The binder covered a surface of flavodoxin built largely from loops, where a pair of adjacent tryptophans lay near a glycine-rich stretch, bordered by hydrophobic and charged residues from neighbouring helices and strands. The binder was a 91-residue miniprotein that met this surface mainly through its N-terminal loop and first two helices.

Target sequence: MPLSESKHVLVAYFSHSGNTRQIANQVHESIGGDIFEIQTVDPYPSDYDKVVEIAKQEQKSAYRPAIKTKVESMDSYSTVFIGYPNWWGTIPMAVFTFLEGNDFSGKTIVPFCTHEGSLLGGSVTDIAKLCPQSTLLKGLAVRGKDVKKAQNKVSEWLRDIGMTS

Starting binder sequence: SLDDFEGDDASPEHQIESLRDLAKILVDRFKASEAVLREYLDELVEENSPEELRAFARVFAAEVRAMADDPDYARVFEIFKAVAAEHGVRL

A model of the two together, with the target as the first chain:
Amino acid sequence: MPLSESKHVLVAYFSHSGNTRQIANQVHESIGGDIFEIQTVDPYPSDYDKVVEIAKQEQKSAYRPAIKTKVESMDSYSTVFIGYPNWWGTIPMAVFTFLEGNDFSGKTIVPFCTHEGSLLGGSVTDIAKLCPQSTLLKGLAVRGKDVKKAQNKVSEWLRDIGMTS
Amino acid sequence: SLDDFEGDDASPEHQIESLRDLAKILVDRFKASEAVLREYLDELVEENSPEELRAFARVFAAEVRAMADDPDYARVFEIFKAVAAEHGVRL
């Protein structure tokens, strides 16, 4: 079922190093709709070792970082792509804040992630728990080093899940 | 490597912890469906080098011993080895 009027699609993503943003842009270029970056009030540092430790502590404490960006009209979207890096086996805690802060009932959720070997991990299970009244489609996992050359993989995936023809 | 972060500089301690988490994810997949586990493993083996897979196998072998009360760890590790062999990788 093609999305001939892409105004009902939101591509929402969190990206720290830019790898997830690359994939989010490729998805958005393929299907249209609106694009939205999840941005935290307190940005993560650029130092890799610090981000890794902060992310682990956030996960252990179930911390929800505050988000400074807000989707203006979530009710207008029937399909939401959710993009994120795989952090410690799942979605970053900032993505938990986003998913908990919006009502996804009745919507289709399409996950995609960037990773360094562990694919989607447990992320789809966590999204399903947070959005129990949503329909989840098959997610895409792209290795960080491959994001700049991922367009064919993204296009094939979008066809496979019925978002393009 | 099979880590959960973008970038090349994960410390050895963080890599080991990440790989333990991945072993648990595979066992959870098996408990839901062996077919789902095998599909995930096919992709995992295709997306990672033999060196990365062997590093994970070493951590997984240790988890099999540490998690002896859950026999699914040993079972999943055997499936992981078999899937890797189907792809020409000896763990």

All structures and effects on binding were computed, not measured, and each outcome reflects an assessment of a predicted interface. Every variant was made from and compared with the working design, meaning the best sequence up to that point.

Binding to the target after D3G+D21V was predicted to improve greatly. In the first helix, binder Asp21 had formed a salt bridge with target Lys56, whereas Val21 rested against target Trp88. Position 3, in the N-terminal loop, made only glancing contact before and after, and binder Ile25 gained packing against target Gly89. Hydrophobic cover for the tryptophan and a more flexible loop may each have helped, but their effects were not separated. Both mutations were carried forward.

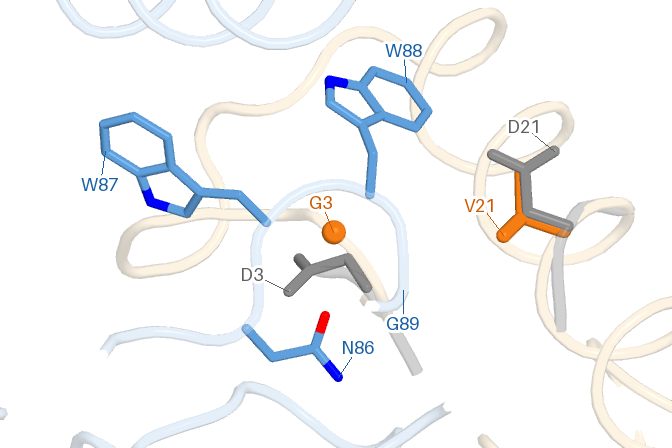
D3G+D21V near target Asn86, Trp87, Trp88 and Gly89, with the old binder laid onto the new pose, old side chains in gray, new ones in orange and target residues in blue. These views use one predicted model apiece and draw its polar contacts as dashes; the text follows the consensus of the predictions, so the two can differ.

The S18R variant was predicted to associate about as readily as the working design. Binder Ser18, in the first helix, lay against target Trp88, and arginine did the same without finding a partner for its charge. Serine was retained.

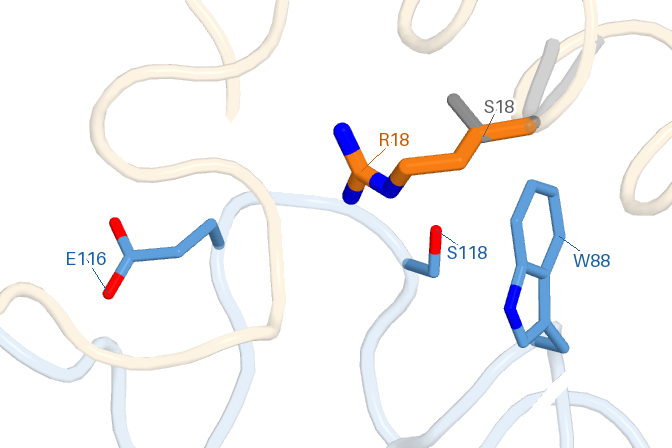
S18R beside target Trp88, Glu116 and Ser118.

Our model estimated that S18W left binding essentially unchanged. The indole reached beyond target Trp88 to Gly89 and Ser118, but binder Tyr40 lost contact with target Gly121, and binder Glu6 lost its hydrogen bond to target Asn19. Gains and losses may have cancelled, and the mutation was not kept.

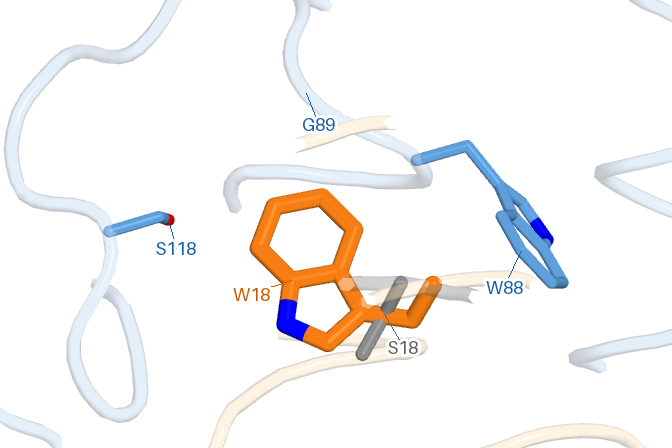
S18W with target Trp88, Gly89 and Ser118.

After Y40S, the binder was expected to hold the target more loosely than the working design did. From the second helix, binder Tyr40 had hydrogen-bonded to the backbone of target Ser118 and Gly121 and packed against Leu119 and Gly121. Serine made no persistent contact, presumably because its hydroxyl could not reach that loop. Tyrosine stayed.

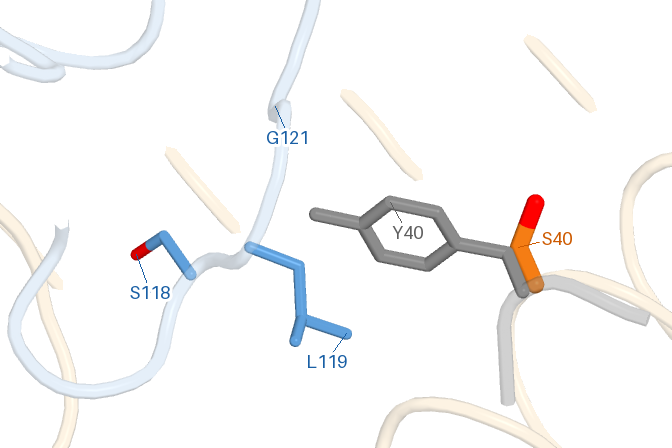
Y40S opposite target Ser118, Leu119 and Gly121.

Predicted binding after F5V+E17H was reduced. Binder Phe5, in the N-terminal loop, had nestled among target Tyr48, Val51, Val52, Ala55 and Trp87, of which valine reached only Trp87. In the first helix, binder His17 lay against target Lys56 and Trp88 but lacked the salt bridge that Glu17 had made to the lysine. Either loss could have been responsible, and neither mutation was kept.

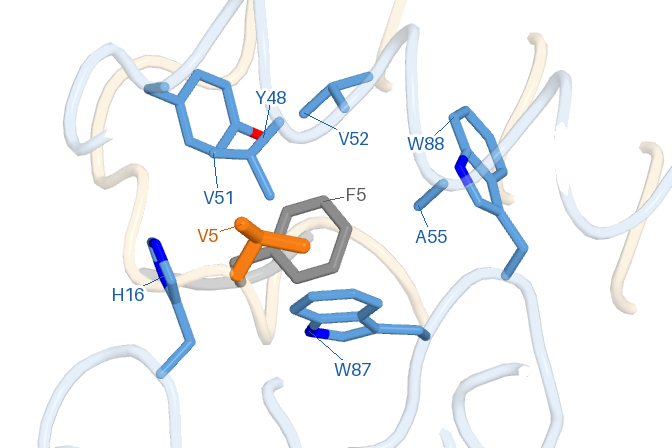
F5V among target residues including Tyr48, Val51, Val52, Ala55 and Trp87.

The V21T variant was modelled as associating about as readily as the working design. Threonine resembles valine in shape but is more polar, and it only grazed target Trp88 and Gly89, where binder Val21 had packed against the tryptophan. Close hydrophobic contact here therefore seemed dispensable, suggesting that the earlier gain owed more to removing Asp21 or introducing Gly3. Valine was retained.

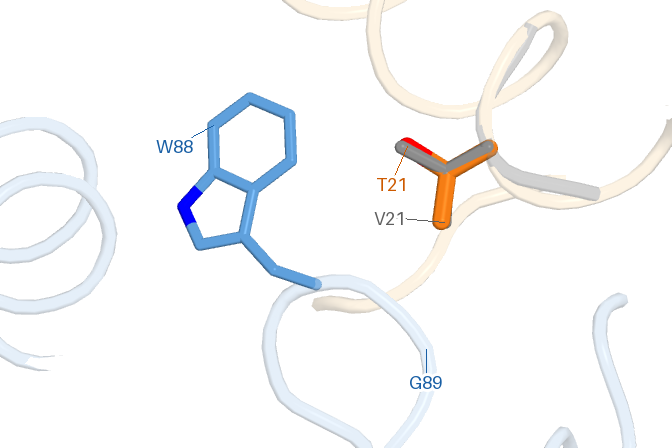
V21T next to target Trp88 and Gly89.

Our model estimated that F5A did not appreciably change binding. Of the target's hydrophobic cluster around binder Phe5, alanine touched only Tyr48, so the contacts did not explain this tolerance. The result cast suspicion on E17H in the earlier pair, although valine and alanine need not behave alike. Phenylalanine remained in the working design.

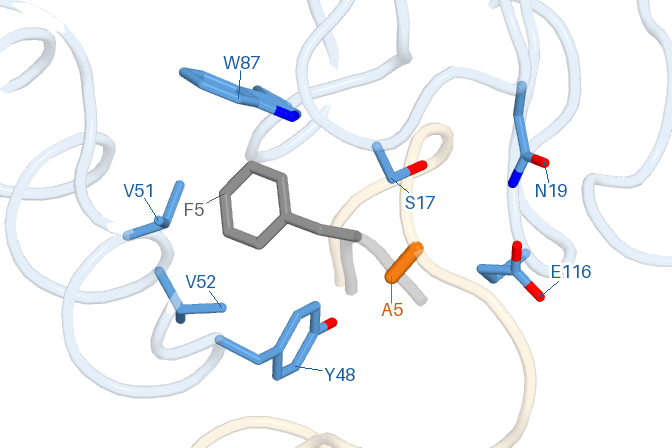
F5A with target residues including Tyr48, Val51, Val52 and Trp87.

After N48D, the binder was predicted to hold the target far more loosely. Binder Asn48, in the loop after the second helix, had hydrogen-bonded to target Arg143 and to the backbone of Gly117. Aspartate formed a salt bridge with Arg143 but let go of Gly117, and the backbone of binder Glu47 lost its hydrogen bond to Arg143. An amide can donate a hydrogen bond where a carboxylate cannot, which probably mattered more than the added charge pairing. The mutation was discarded.

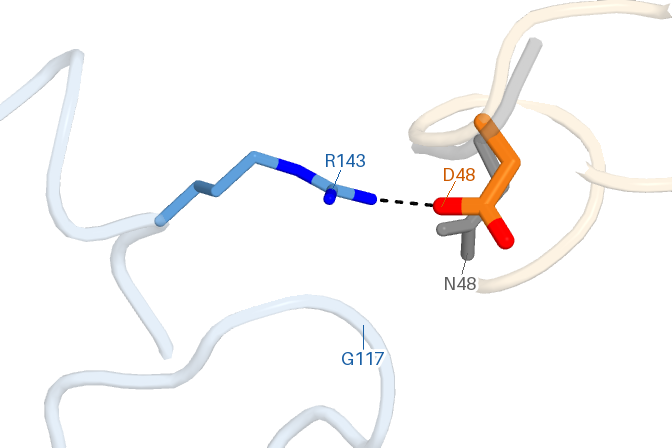
N48D with target Gly117 and Arg143.

Binding after I25Y+E47F was computed to weaken. In the first helix, binder Ile25 had covered target Gly89 and Gly121; tyrosine lay over Gly121 and Gly122 and hydrogen-bonded to the Gly121 backbone. In the second helix, binder Phe47 packed against target His115, Leu119 and Arg143, but gave up the salt bridge to target Lys153 and the backbone hydrogen bond to Arg143 made by Glu47. The new packing may not have repaid those polar losses, though neither mutation was tested alone. Both were dropped.

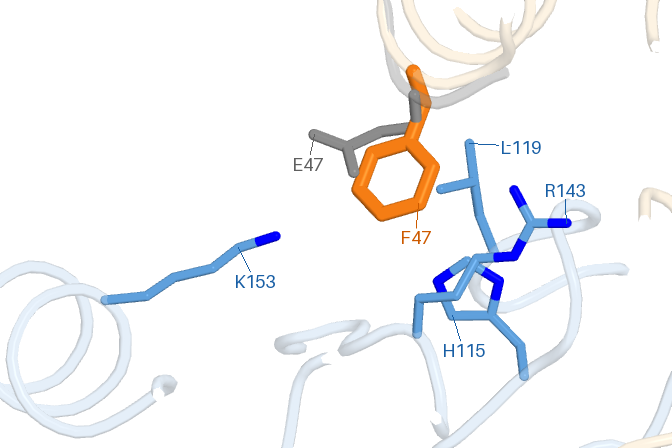
E47F near target His115, Leu119, Arg143 and Lys153.

The A10M variant was predicted to associate more readily than the working design. Binder Ala10, in the loop preceding the first helix, had only brushed target Tyr48, whereas methionine packed against both Tyr48 and Trp88. Its long, flexible, nonpolar side chain plausibly filled space near these rings that alanine had left open. A10M was carried forward.

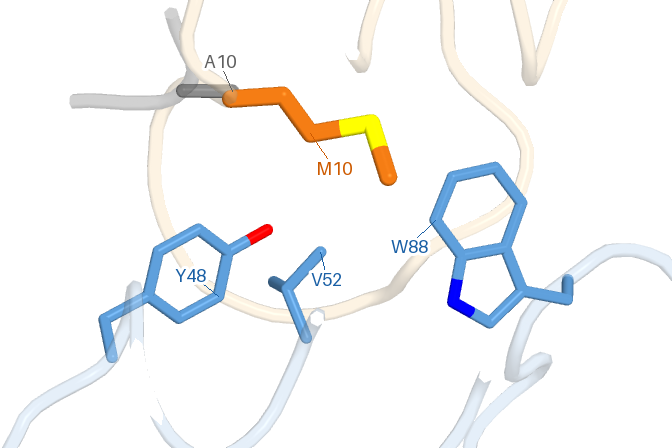
A10M beside target Tyr48, Val52 and Trp88.

Our model estimated that E17W greatly diminished binding. Tryptophan lay against target Lys56 and Trp88 but could not replace the salt bridge from binder Glu17 to Lys56. Binder Glu6 also lost its contact with target Asn19 and its backbone pairing with Asn86, while gaining a hydrogen bond to target Trp87. Together with the variant containing E17H, this suggested that a negative charge suited position 17 better than an aromatic ring. Glutamate was retained.

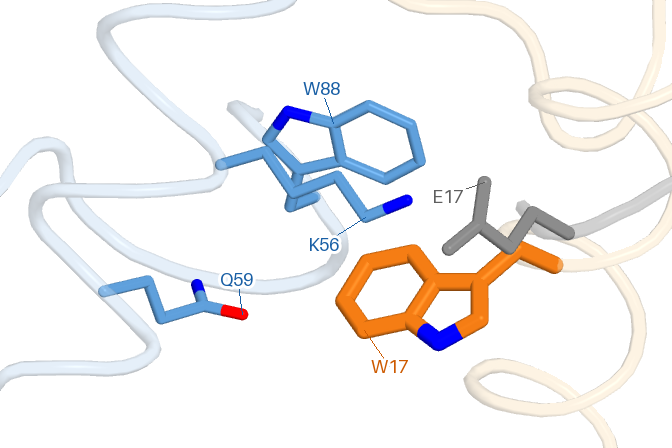
E17W facing target Lys56, Gln59 and Trp88.

After D4L+E43Q, the binder was expected to hold on about as tightly as the working design did. In the N-terminal loop, binder Asp4 had hydrogen-bonded to target Ser118; leucine instead packed against target Trp88 and Gly89, preserving the backbone pairing with Trp88. Binder position 43, in the second helix, scarcely reached target Leu119 with either side chain. The exchange of polar for nonpolar contact appeared roughly even, and neither mutation was adopted.

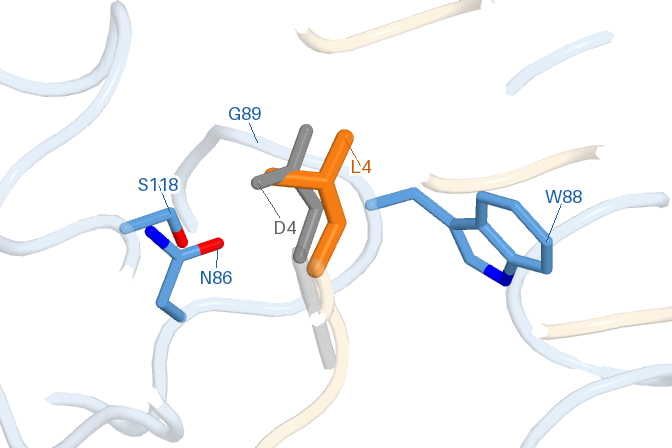
D4L with target Asn86, Trp88, Gly89 and Ser118.

Predicted binding after Y40S, now made in the design carrying Met10, was about unchanged. Serine again abandoned the contacts of binder Tyr40 with target Ser118, Leu119 and Gly121. This time, however, binder Leu2 gained packing against target Ser118, and binder Glu47 against target Gly117. These contacts may have compensated, so the value of the tyrosine seemed to depend on the rest of the design. The mutation was not kept.

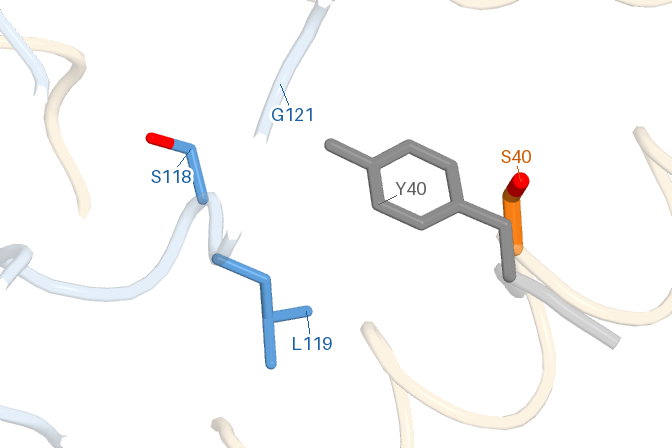
Y40S alongside target Ser118, Leu119 and Gly121.

The L2H variant was predicted to associate less readily than the working design. Binder Leu2 had rested on target Gly117, while the more polar histidine found no stable contact. Further along the loop, hydrogen bonds disappeared from binder Asp4, Phe5 and Glu6 to target Trp88, Tyr48 and Asn19, respectively. Leucine may thus have helped to seat the whole segment, and it was retained.

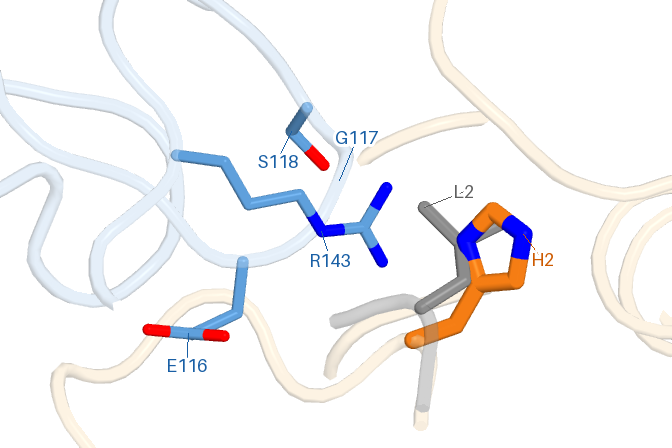
L2H near target Glu116, Gly117, Ser118 and Arg143.

Our model estimated that D4T boosted binding. Binder Thr4 gave up the aspartate's contacts with target Ser118, packed against Trp88 and Gly89, and extended the backbone pairing from Trp88 to Gly89. Binder Glu6 also no longer sat close to the like charge of target Glu116. The variant containing D4L had shown similar packing and charge relief without benefit, so the added backbone hydrogen bond, perhaps favored by a small β-branched residue, was a likelier explanation. D4T was carried forward.

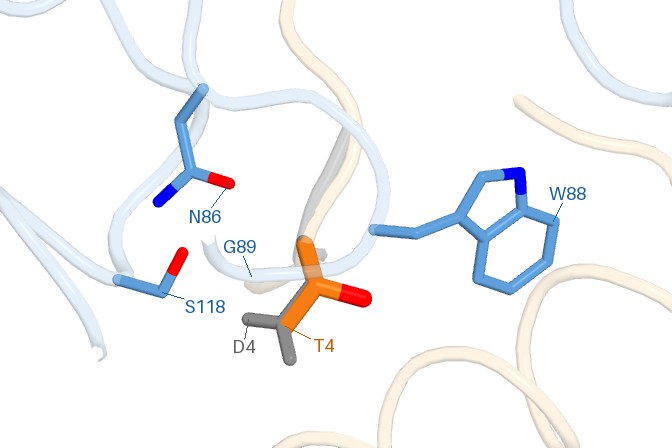
D4T beside target Asn86, Trp88, Gly89 and Ser118.

After F5Y+E39L, the binder was predicted to hold the target more loosely. Binder Tyr5 gained a hydrogen bond to target Trp87, but lost the phenylalanine's packing against Val51 and Ala55 and its backbone hydrogen bond to Tyr48. Binder position 39, in the second helix, had no lasting contact with the target before or after. A hydroxyl may have fitted poorly in the hydrophobic cluster, although an indirect effect of E39L could not be excluded. Neither mutation was kept.

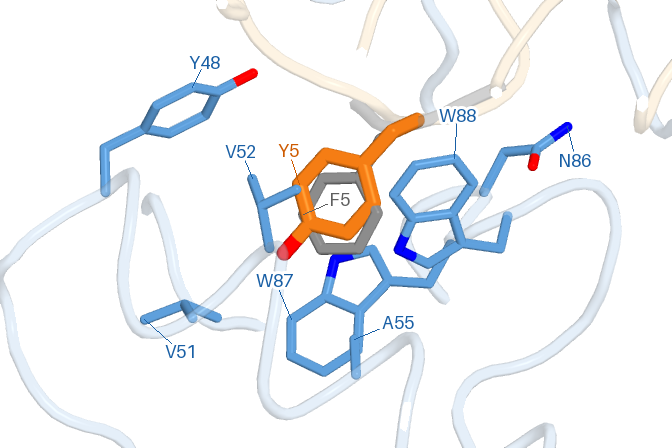
F5Y among target residues including Tyr48, Val51, Val52, Ala55, Trp87 and Trp88.

The best design overall carried D3G+D4T+A10M+D21V and was predicted to bind far better than the starting sequence, with a confidently modelled interface.

Final binder sequence: SLGTFEGDDMSPEHQIESLRVLAKILVDRFKASEAVLREYLDELVEENSPEELRAFARVFAAEVRAMADDPDYARVFEIFKAVAAEHGVRL

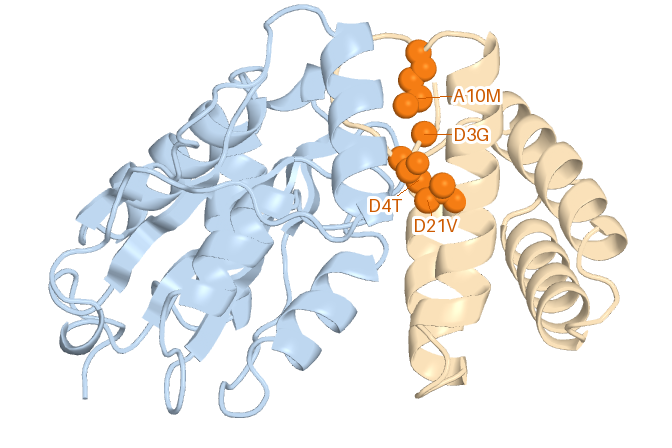
The whole final complex, with the target in pale blue, the binder in pale orange and side chains that differ from the start as orange spheres.

Taken together, the predictions favored a binder whose N-terminal loop paired with the target's backbone while nonpolar side chains gathered around target Trp88. In that loop, the preferred residues were leucine at position 2, against target Gly117; glycine at 3, paired with target Glu116 though never tested alone; threonine at 4, along target Trp88 and Gly89; and methionine at 10, reaching Trp88. Small uncharged residues, valine or threonine, served at binder position 21. The clearest polar preferences were glutamate at binder position 17, opposite target Lys56, and asparagine at 48, bridging target Gly117 and Arg143.

The predictions were more permissive at binder position 18, where extra bulk brought no gain, and at position 5, which accepted phenylalanine or alanine. Tyrosine was the safer choice at 40, although it mattered in only one of the two designs tested. The changes to avoid were above all tryptophan at 17 and aspartate at 48, followed by histidine at 2 and the combinations F5V+E17H, I25Y+E47F and F5Y+E39L.